Mutations in a nanobody designed against a Pseudomonas short-chain dehydrogenase

Target, short-chain dehydrogenase from Pseudomonas: MGDVIALEGCQVVQPCEPQMDELTHVLLLEVLTSLVQMRDQETDALRHANLASVTSSLGSIISRHEPQEGA

Starting nanobody, numbered sequentially along the chain: EVQLVESGGGLVQPGGSLRLSCAASGYTFSDYAYGWYRQAPGKGREFVAAIYSSGSAVYADSVKGRFTISRDNSKNTVYLQMNSLRAEDTAVYYCAAFDFSDDVPIYWGQGTQVTVSS

Predicted complex (target, then binder):
Amino acid sequence: MGDVIALEGCQVVQPCEPQMDELTHVLLLEVLTSLVQMRDQETDALRHANLASVTSSLGSIISRHEPQEGA
Amino acid sequence: EVQLVESGGGLVQPGGSLRLSCAASGYTFSDYAYGWYRQAPGKGREFVAAIYSSGSAVYADSVKGRFTISRDNSKNTVYLQMNSLRAEDTAVYYCAAFDFSDDVPIYWGQGTQVTVSS
């Protein structure tokens, strides 16, 4: 009886990381598309570099939060 | 490097159906996410739907429940099944491919016209 560790039903439940909801995901795709167009039209080197950094970061965020199968 | 060719547009009555196709050519069709956008006369481009390499899809609220995006990796083709069409769906529909790996290039097709008219 000394080894009964009842952790299965008492497991600390980590907060589930929220999945990005579909509306938010769609809005971010629309924002990304607009920013890519602005980047591609920008002729000033500094503004282009800033836009490239923002689009790369947003693309990474979107791809890391792709809708999962069944979710 | 990615080339996209849309087809399947045309004239259809309200309540009707159409299926758009987007044939992709390039080295890594299965690695890209694909989407459909549309542009009505005098309006800006509007997101319609996207499908990821996993097969998961997202839809704009205006088309959800009526449109279905799908992909067939064996044919390098993305589809948009459009049901219960309305006059408001009249637009040029563009296929897009998203490369999320680095600079986030977006590749566009030439567009196909969809007209919903009685």

All structures and effects described here were computed, and none was measured by experiment.

The first candidate carried Y52→R, V58→I and F98→I, and its predicted affinity moved upward. In CDR2, R52 kept the tyrosine's hydrogen bond to target H25, added a salt bridge to target E66 and bonded to the target backbone at I62 and S63. Arginine's long, charged side chain plausibly suited this acidic helix end, although no mutation was isolated. I58, like valine, lay against target E22, H25, V26 and P67, while I98 in CDR3 only grazed the target. This became the running best.

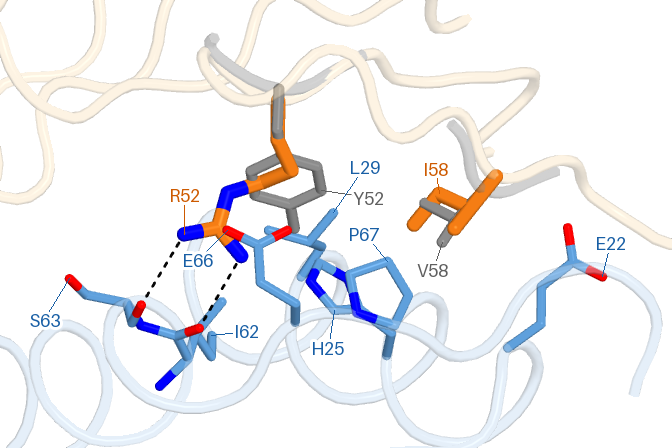
Y52→R and V58→I near target E22, H25 and E66, with old side chains gray, new ones orange and target residues blue. Throughout, dashed lines are the polar contacts of just the one model drawn; the text follows the consensus of the predictions, so the two can differ.

The predicted binding outcome for S30→D, P105→T and I106→V, against the running best, was a gain. Neither D30 in CDR1 nor T105 in CDR3 held a steady contact, and V106 kept target V36 but lost target T33. Binder F100 gained contact with target L32, while binder D103 lost its backbone bond to target R39. These shifts did not clearly explain the gain. All three mutations were carried forward.

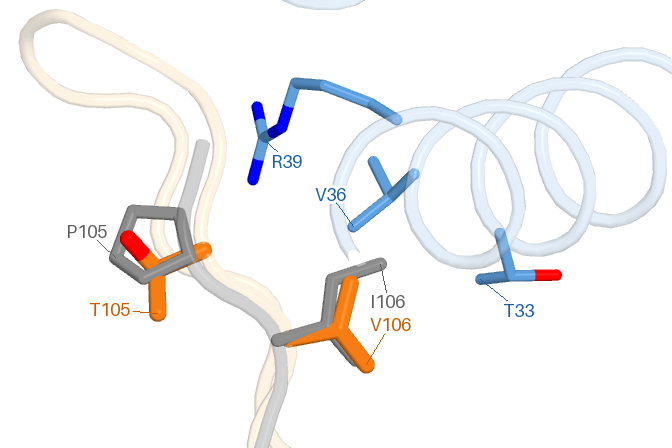
I106→V and P105→T near target T33, V36 and R39.

With R52→Q, I58→R and F100→E, the nanobody was predicted to bind far worse. No reliable pose emerged, so only the earlier contacts could be interpreted. Glutamine could not reproduce the salt bridge to target E66, and glutamate put a charge where CDR3's F100 had rested on target L32, G59, I62 and S63, a largely nonpolar patch.

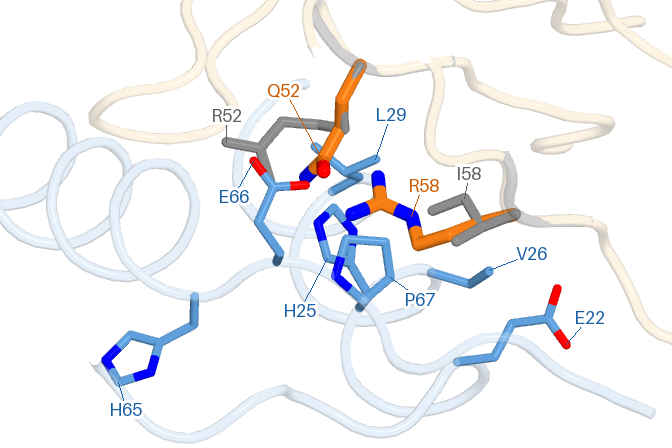
I58→R and R52→Q laid onto the earlier pose, near target E22, H25 and E66.

Under A57→Y and F100→H, predicted affinity fell steeply, and the binder could not be placed with confidence. A57 in CDR2 had only brushed target E22. Histidine kept a ring at position 100, but a smaller, more polar one that probably suited target L32 and I62 less well.

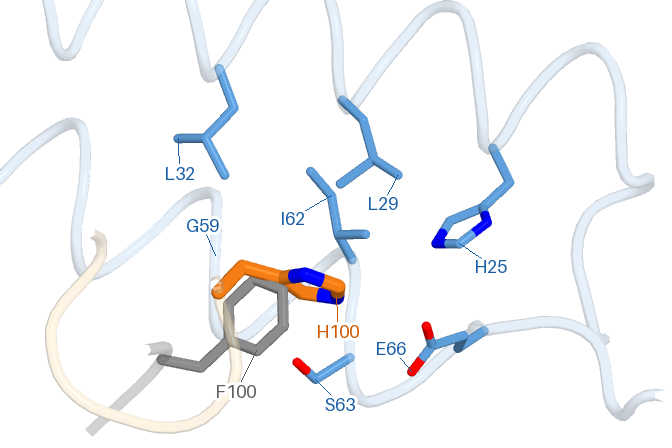
F100→H near target L32, G59, I62 and S63.

For R52→Y, F100→M and V104→N, the computed outcome was a large loss, with no dependable pose. Tyrosine gave up the charge facing target E66, and methionine lacked phenylalanine's flat ring. Asparagine put a polar group where V104 of CDR3 had touched target L32 and V36. Since the starting design had docked with Y52, that reversion alone seemed an unlikely explanation.

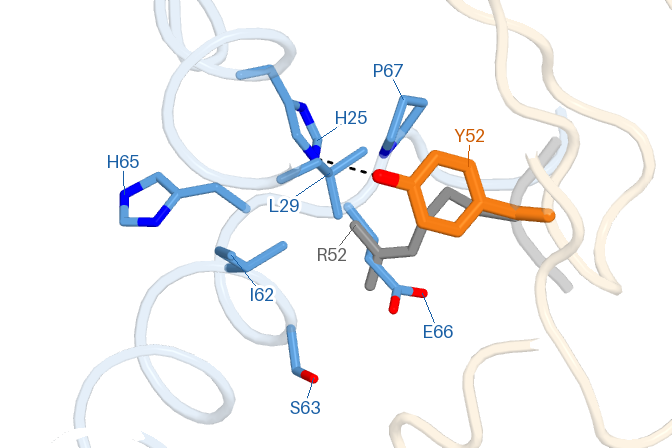
R52→Y near target H25, I62, S63 and E66.

Given I58→M, F100→T and D102→E, the binder was expected to bind far worse, and its placement was uncertain. D102 in CDR3 had made only marginal contact with target S56. The likelier causes were threonine, too small to cover the F100 patch, and flexible methionine in place of compact I58.

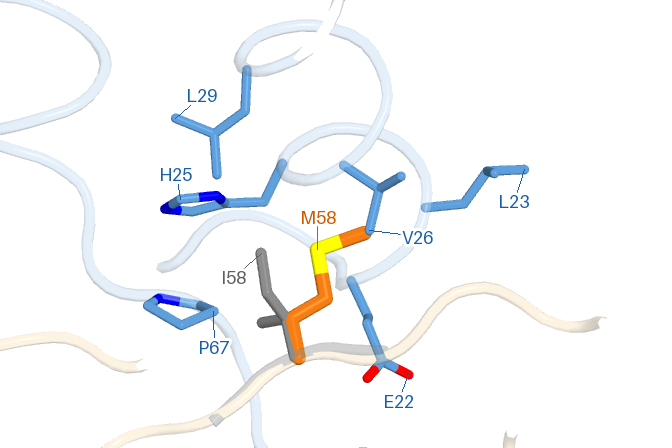
I58→M laid onto the earlier pose, near target E22, H25, V26 and P67.

Under I58→K alone, predicted affinity dropped sharply and no convincing pose remained. Isoleucine had sat between the target helix bearing E22, H25 and V26 and the loop residue P67. Despite the nearby acid, this site apparently needed compact packing more than a long cationic chain.

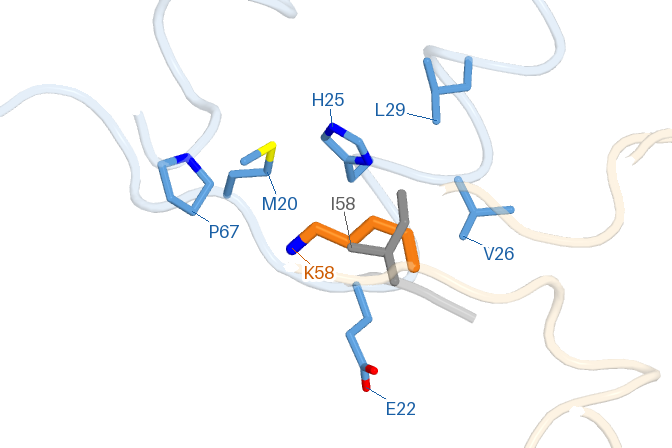
I58→K near target E22, H25, V26 and P67.

The modelled result for D31→N, I58→F and I98→L was a large loss, without a trustworthy pose. D31 in CDR1 had hydrogen-bonded to target S63, and I98 had been peripheral. Those two replacements were conservative, whereas phenylalanine may have been too bulky for the space at position 58.

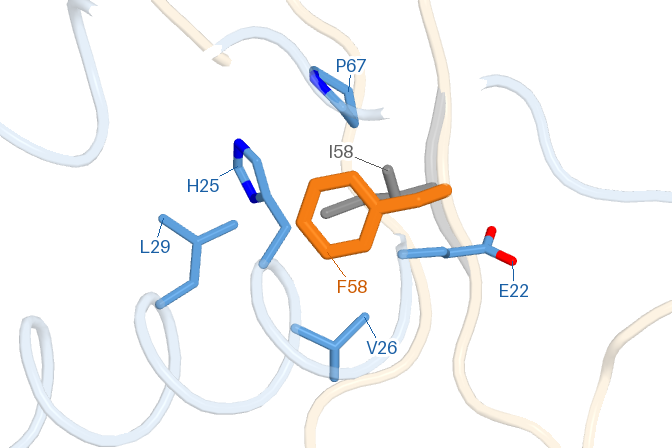
I58→F laid onto the earlier pose, near target H25, V26 and P67.

With I58→R alone, the nanobody was predicted to bind far worse and could not be docked reliably. As with lysine, a long charged side chain seemed a poor substitute against target V26 and P67. This mutation could have sufficed to explain the third candidate's loss.

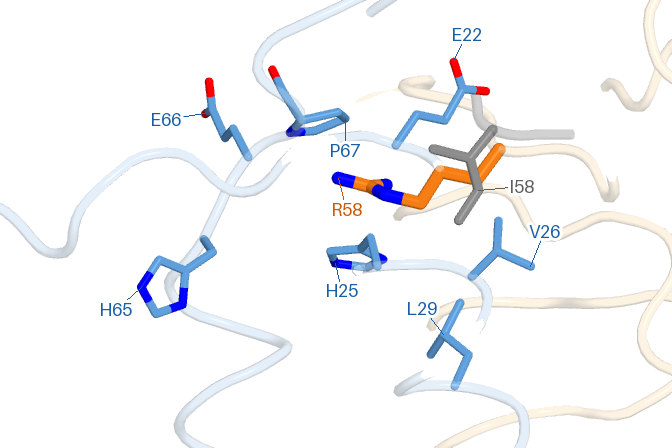
I58→R near target E22, H25, V26 and P67.

Under S56→N, Y59→R and F100→H, computed affinity declined greatly, leaving the pose unresolved. In CDR2, S56 had touched target P67, and Y59 had bonded to target E22 through its backbone, which arginine could in principle also do. Histidine at position 100 was shared with the fourth candidate and was again a suspect.

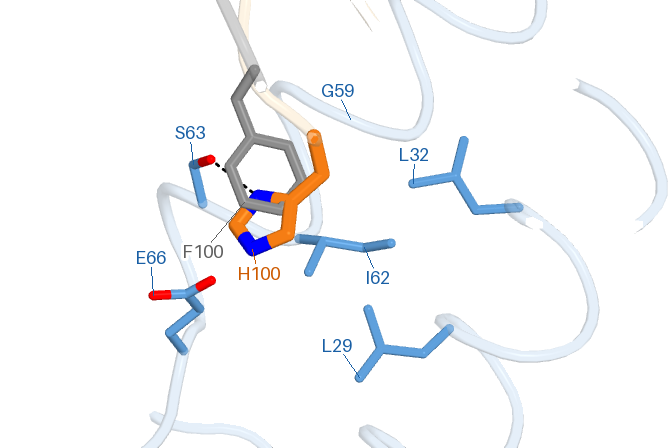
F100→H near target L32, I62 and S63.

The predicted outcome for T28→I, relative to the running best, was a gain. Neither residue at this CDR1 position made steady contact with the target, so the contacts offered no explanation. I28 was carried forward.

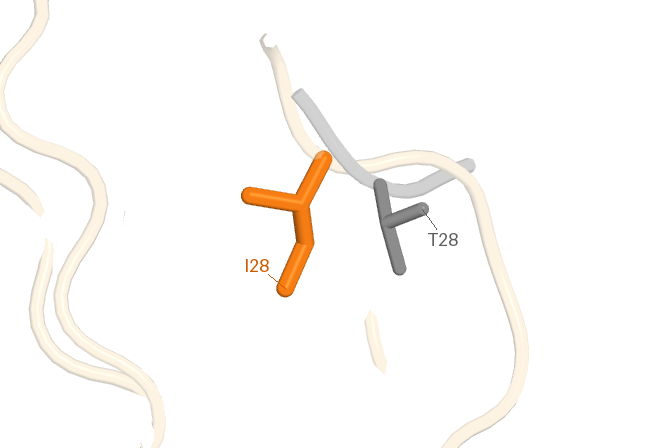
T28→I, with no target residue close enough to be drawn.

With I58→T, Y59→F and D103→E, the binder was expected to bind about equally well. T58, β-branched like valine and isoleucine, kept target E22 and P67 but lost target H25 and V26. F59 preserved the backbone bond to target E22, and the longer E103 in CDR3 formed a salt bridge to target R39, which aspartate had hardly reached. Gains and losses may have cancelled, and the running best was retained.

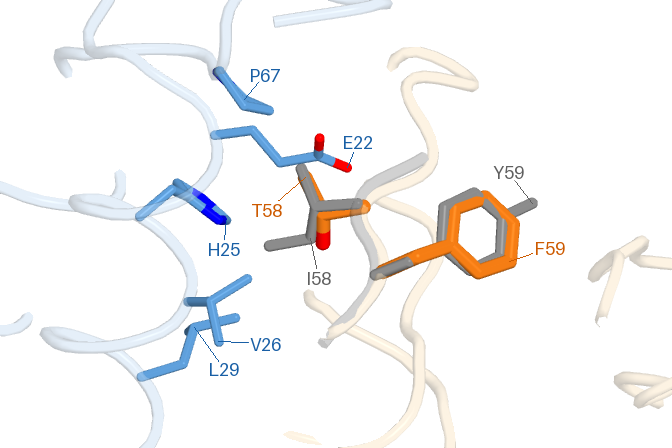
I58→T and Y59→F near target E22, H25, V26 and P67.

Under D31→S, S56→M and D102→N, predicted affinity moved far downward. S31 lost the hydrogen bond to target S63, and N102 lost a backbone bond to target S56. M56 touched target P67 and E69 but lacked the hydroxyl that had by then bonded to target E66. Binder R52 also lost its bond to the target H65 backbone. The combined erosion of polar contacts probably outweighed the added packing.

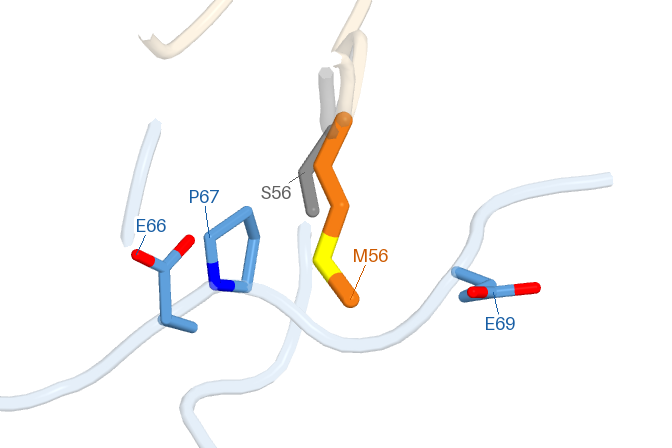
S56→M near target E66, P67 and E69.

For F100→I and V104→I, the predicted outcome was a large loss, with no credible pose. Both positions stayed hydrophobic, which suggested that shape also mattered. Isoleucine may have failed to span the phenylalanine's patch over target G59, or crowded target L32 and V36 at position 104.

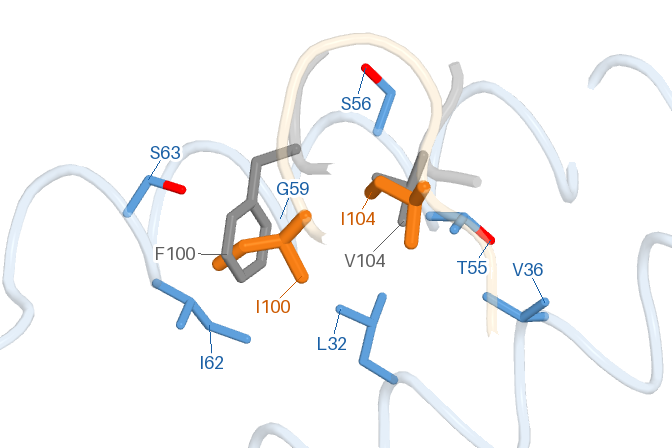
V104→I and F100→I near target L32, V36, G59 and I62.

Given S54→P, Y59→T and D102→V, the nanobody was predicted to bind far worse, and no pose could be trusted. Proline could not donate the hydrogen bond from S54 to target E66 and may have distorted CDR2. The other two residues had bonded through their backbones, to target E22 and S56 respectively, so their part was unclear.

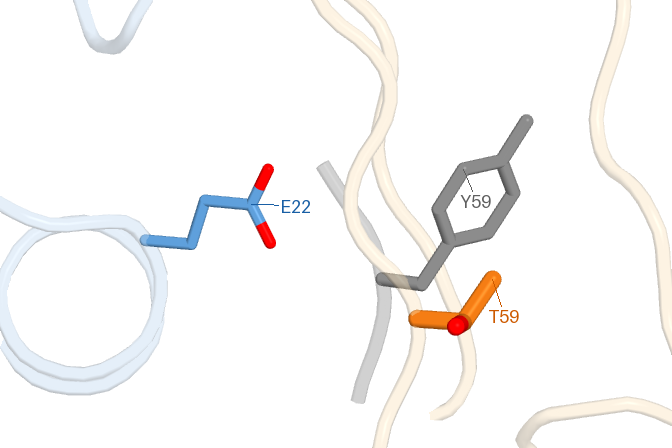
Y59→T near target E22.

Under F29→S and A57→R, predicted affinity rose. Position 29 in CDR1 remained without steady contact, and R57, like alanine, only grazed target E22. Binder I98 settled against target T33, while binder D102 lost its backbone bond to target S56. Added positive charge might have suited the acidic target, but the contacts established no cause. Both mutations entered the running best.

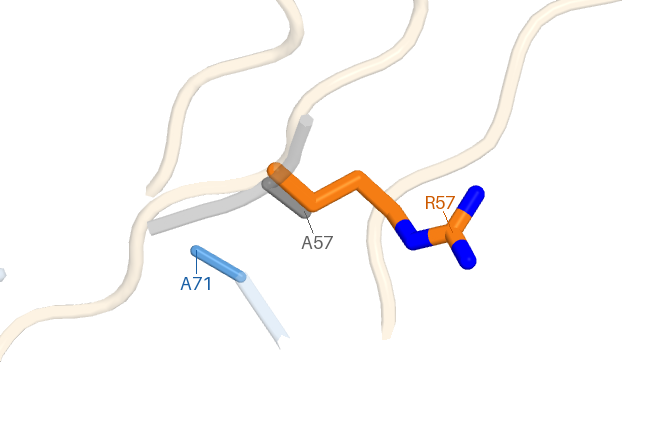
A57→R near target A71.

The computed outcome for A50→V and R52→H was a large loss. V50 in CDR2 made fuller contact with target L29 than alanine had. H52 hydrogen-bonded to target H25 and E66 but lost the salt bridge and the bonds to the target backbone at I62, S63 and H65. Binder S56 and Y59 also lost their bonds to target E66 and E22, respectively. Histidine was probably too short and too weakly charged to replace arginine, although valine may have contributed.

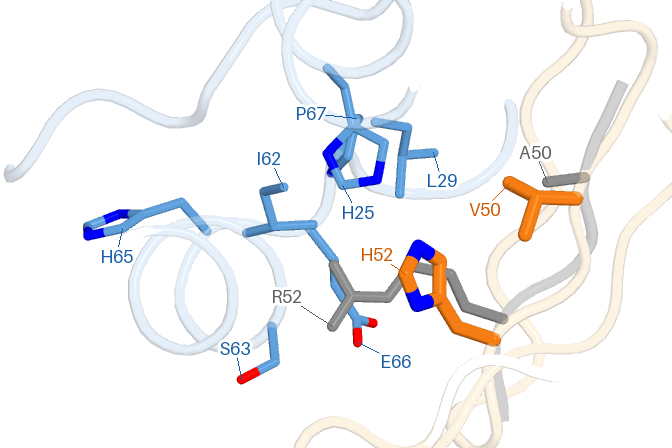
R52→H and A50→V near target H25, L29, S63 and E66.

The best design overall combined T28→I, F29→S, S30→D, Y52→R, A57→R, V58→I, F98→I, P105→T and I106→V. It had a confidently modelled interface and was predicted to bind far better than the starting nanobody.

Final nanobody: EVQLVESGGGLVQPGGSLRLSCAASGYISDDYAYGWYRQAPGKGREFVAAIRSSGSRIYADSVKGRFTISRDNSKNTVYLQMNSLRAEDTAVYYCAAIDFSDDVTVYWGQGTQVTVSS

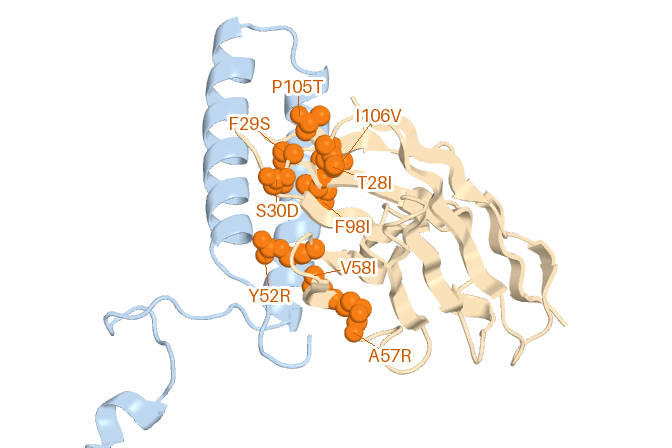
The final complex, with the target pale blue, the binder pale orange and side chains that differ from the start as orange spheres.

The predictions favored a binder that paired hydrophobic packing on the target helices with a polar network around target S63 and E66. Binder R52 was central to that network, supported by D31, S54 and S56. Binder F100 covered target L32, G59, I62 and S63, with V104 and V106 beside target V36. Position 58 favored a compact β-branched residue, preferably isoleucine, against target H25 and P67. The unmutated framework residues Y37, F47 and W108 contacted the target helix from V26 to T33, and binder K64 paired with target E22.

The clearest feature to avoid was a long cationic side chain at binder position 58, the only unfavorable change tested in isolation. Every candidate that replaced F100 or R52, or removed the hydroxyl of binder S54 or S56, also had much weaker predicted binding, although each carried other mutations.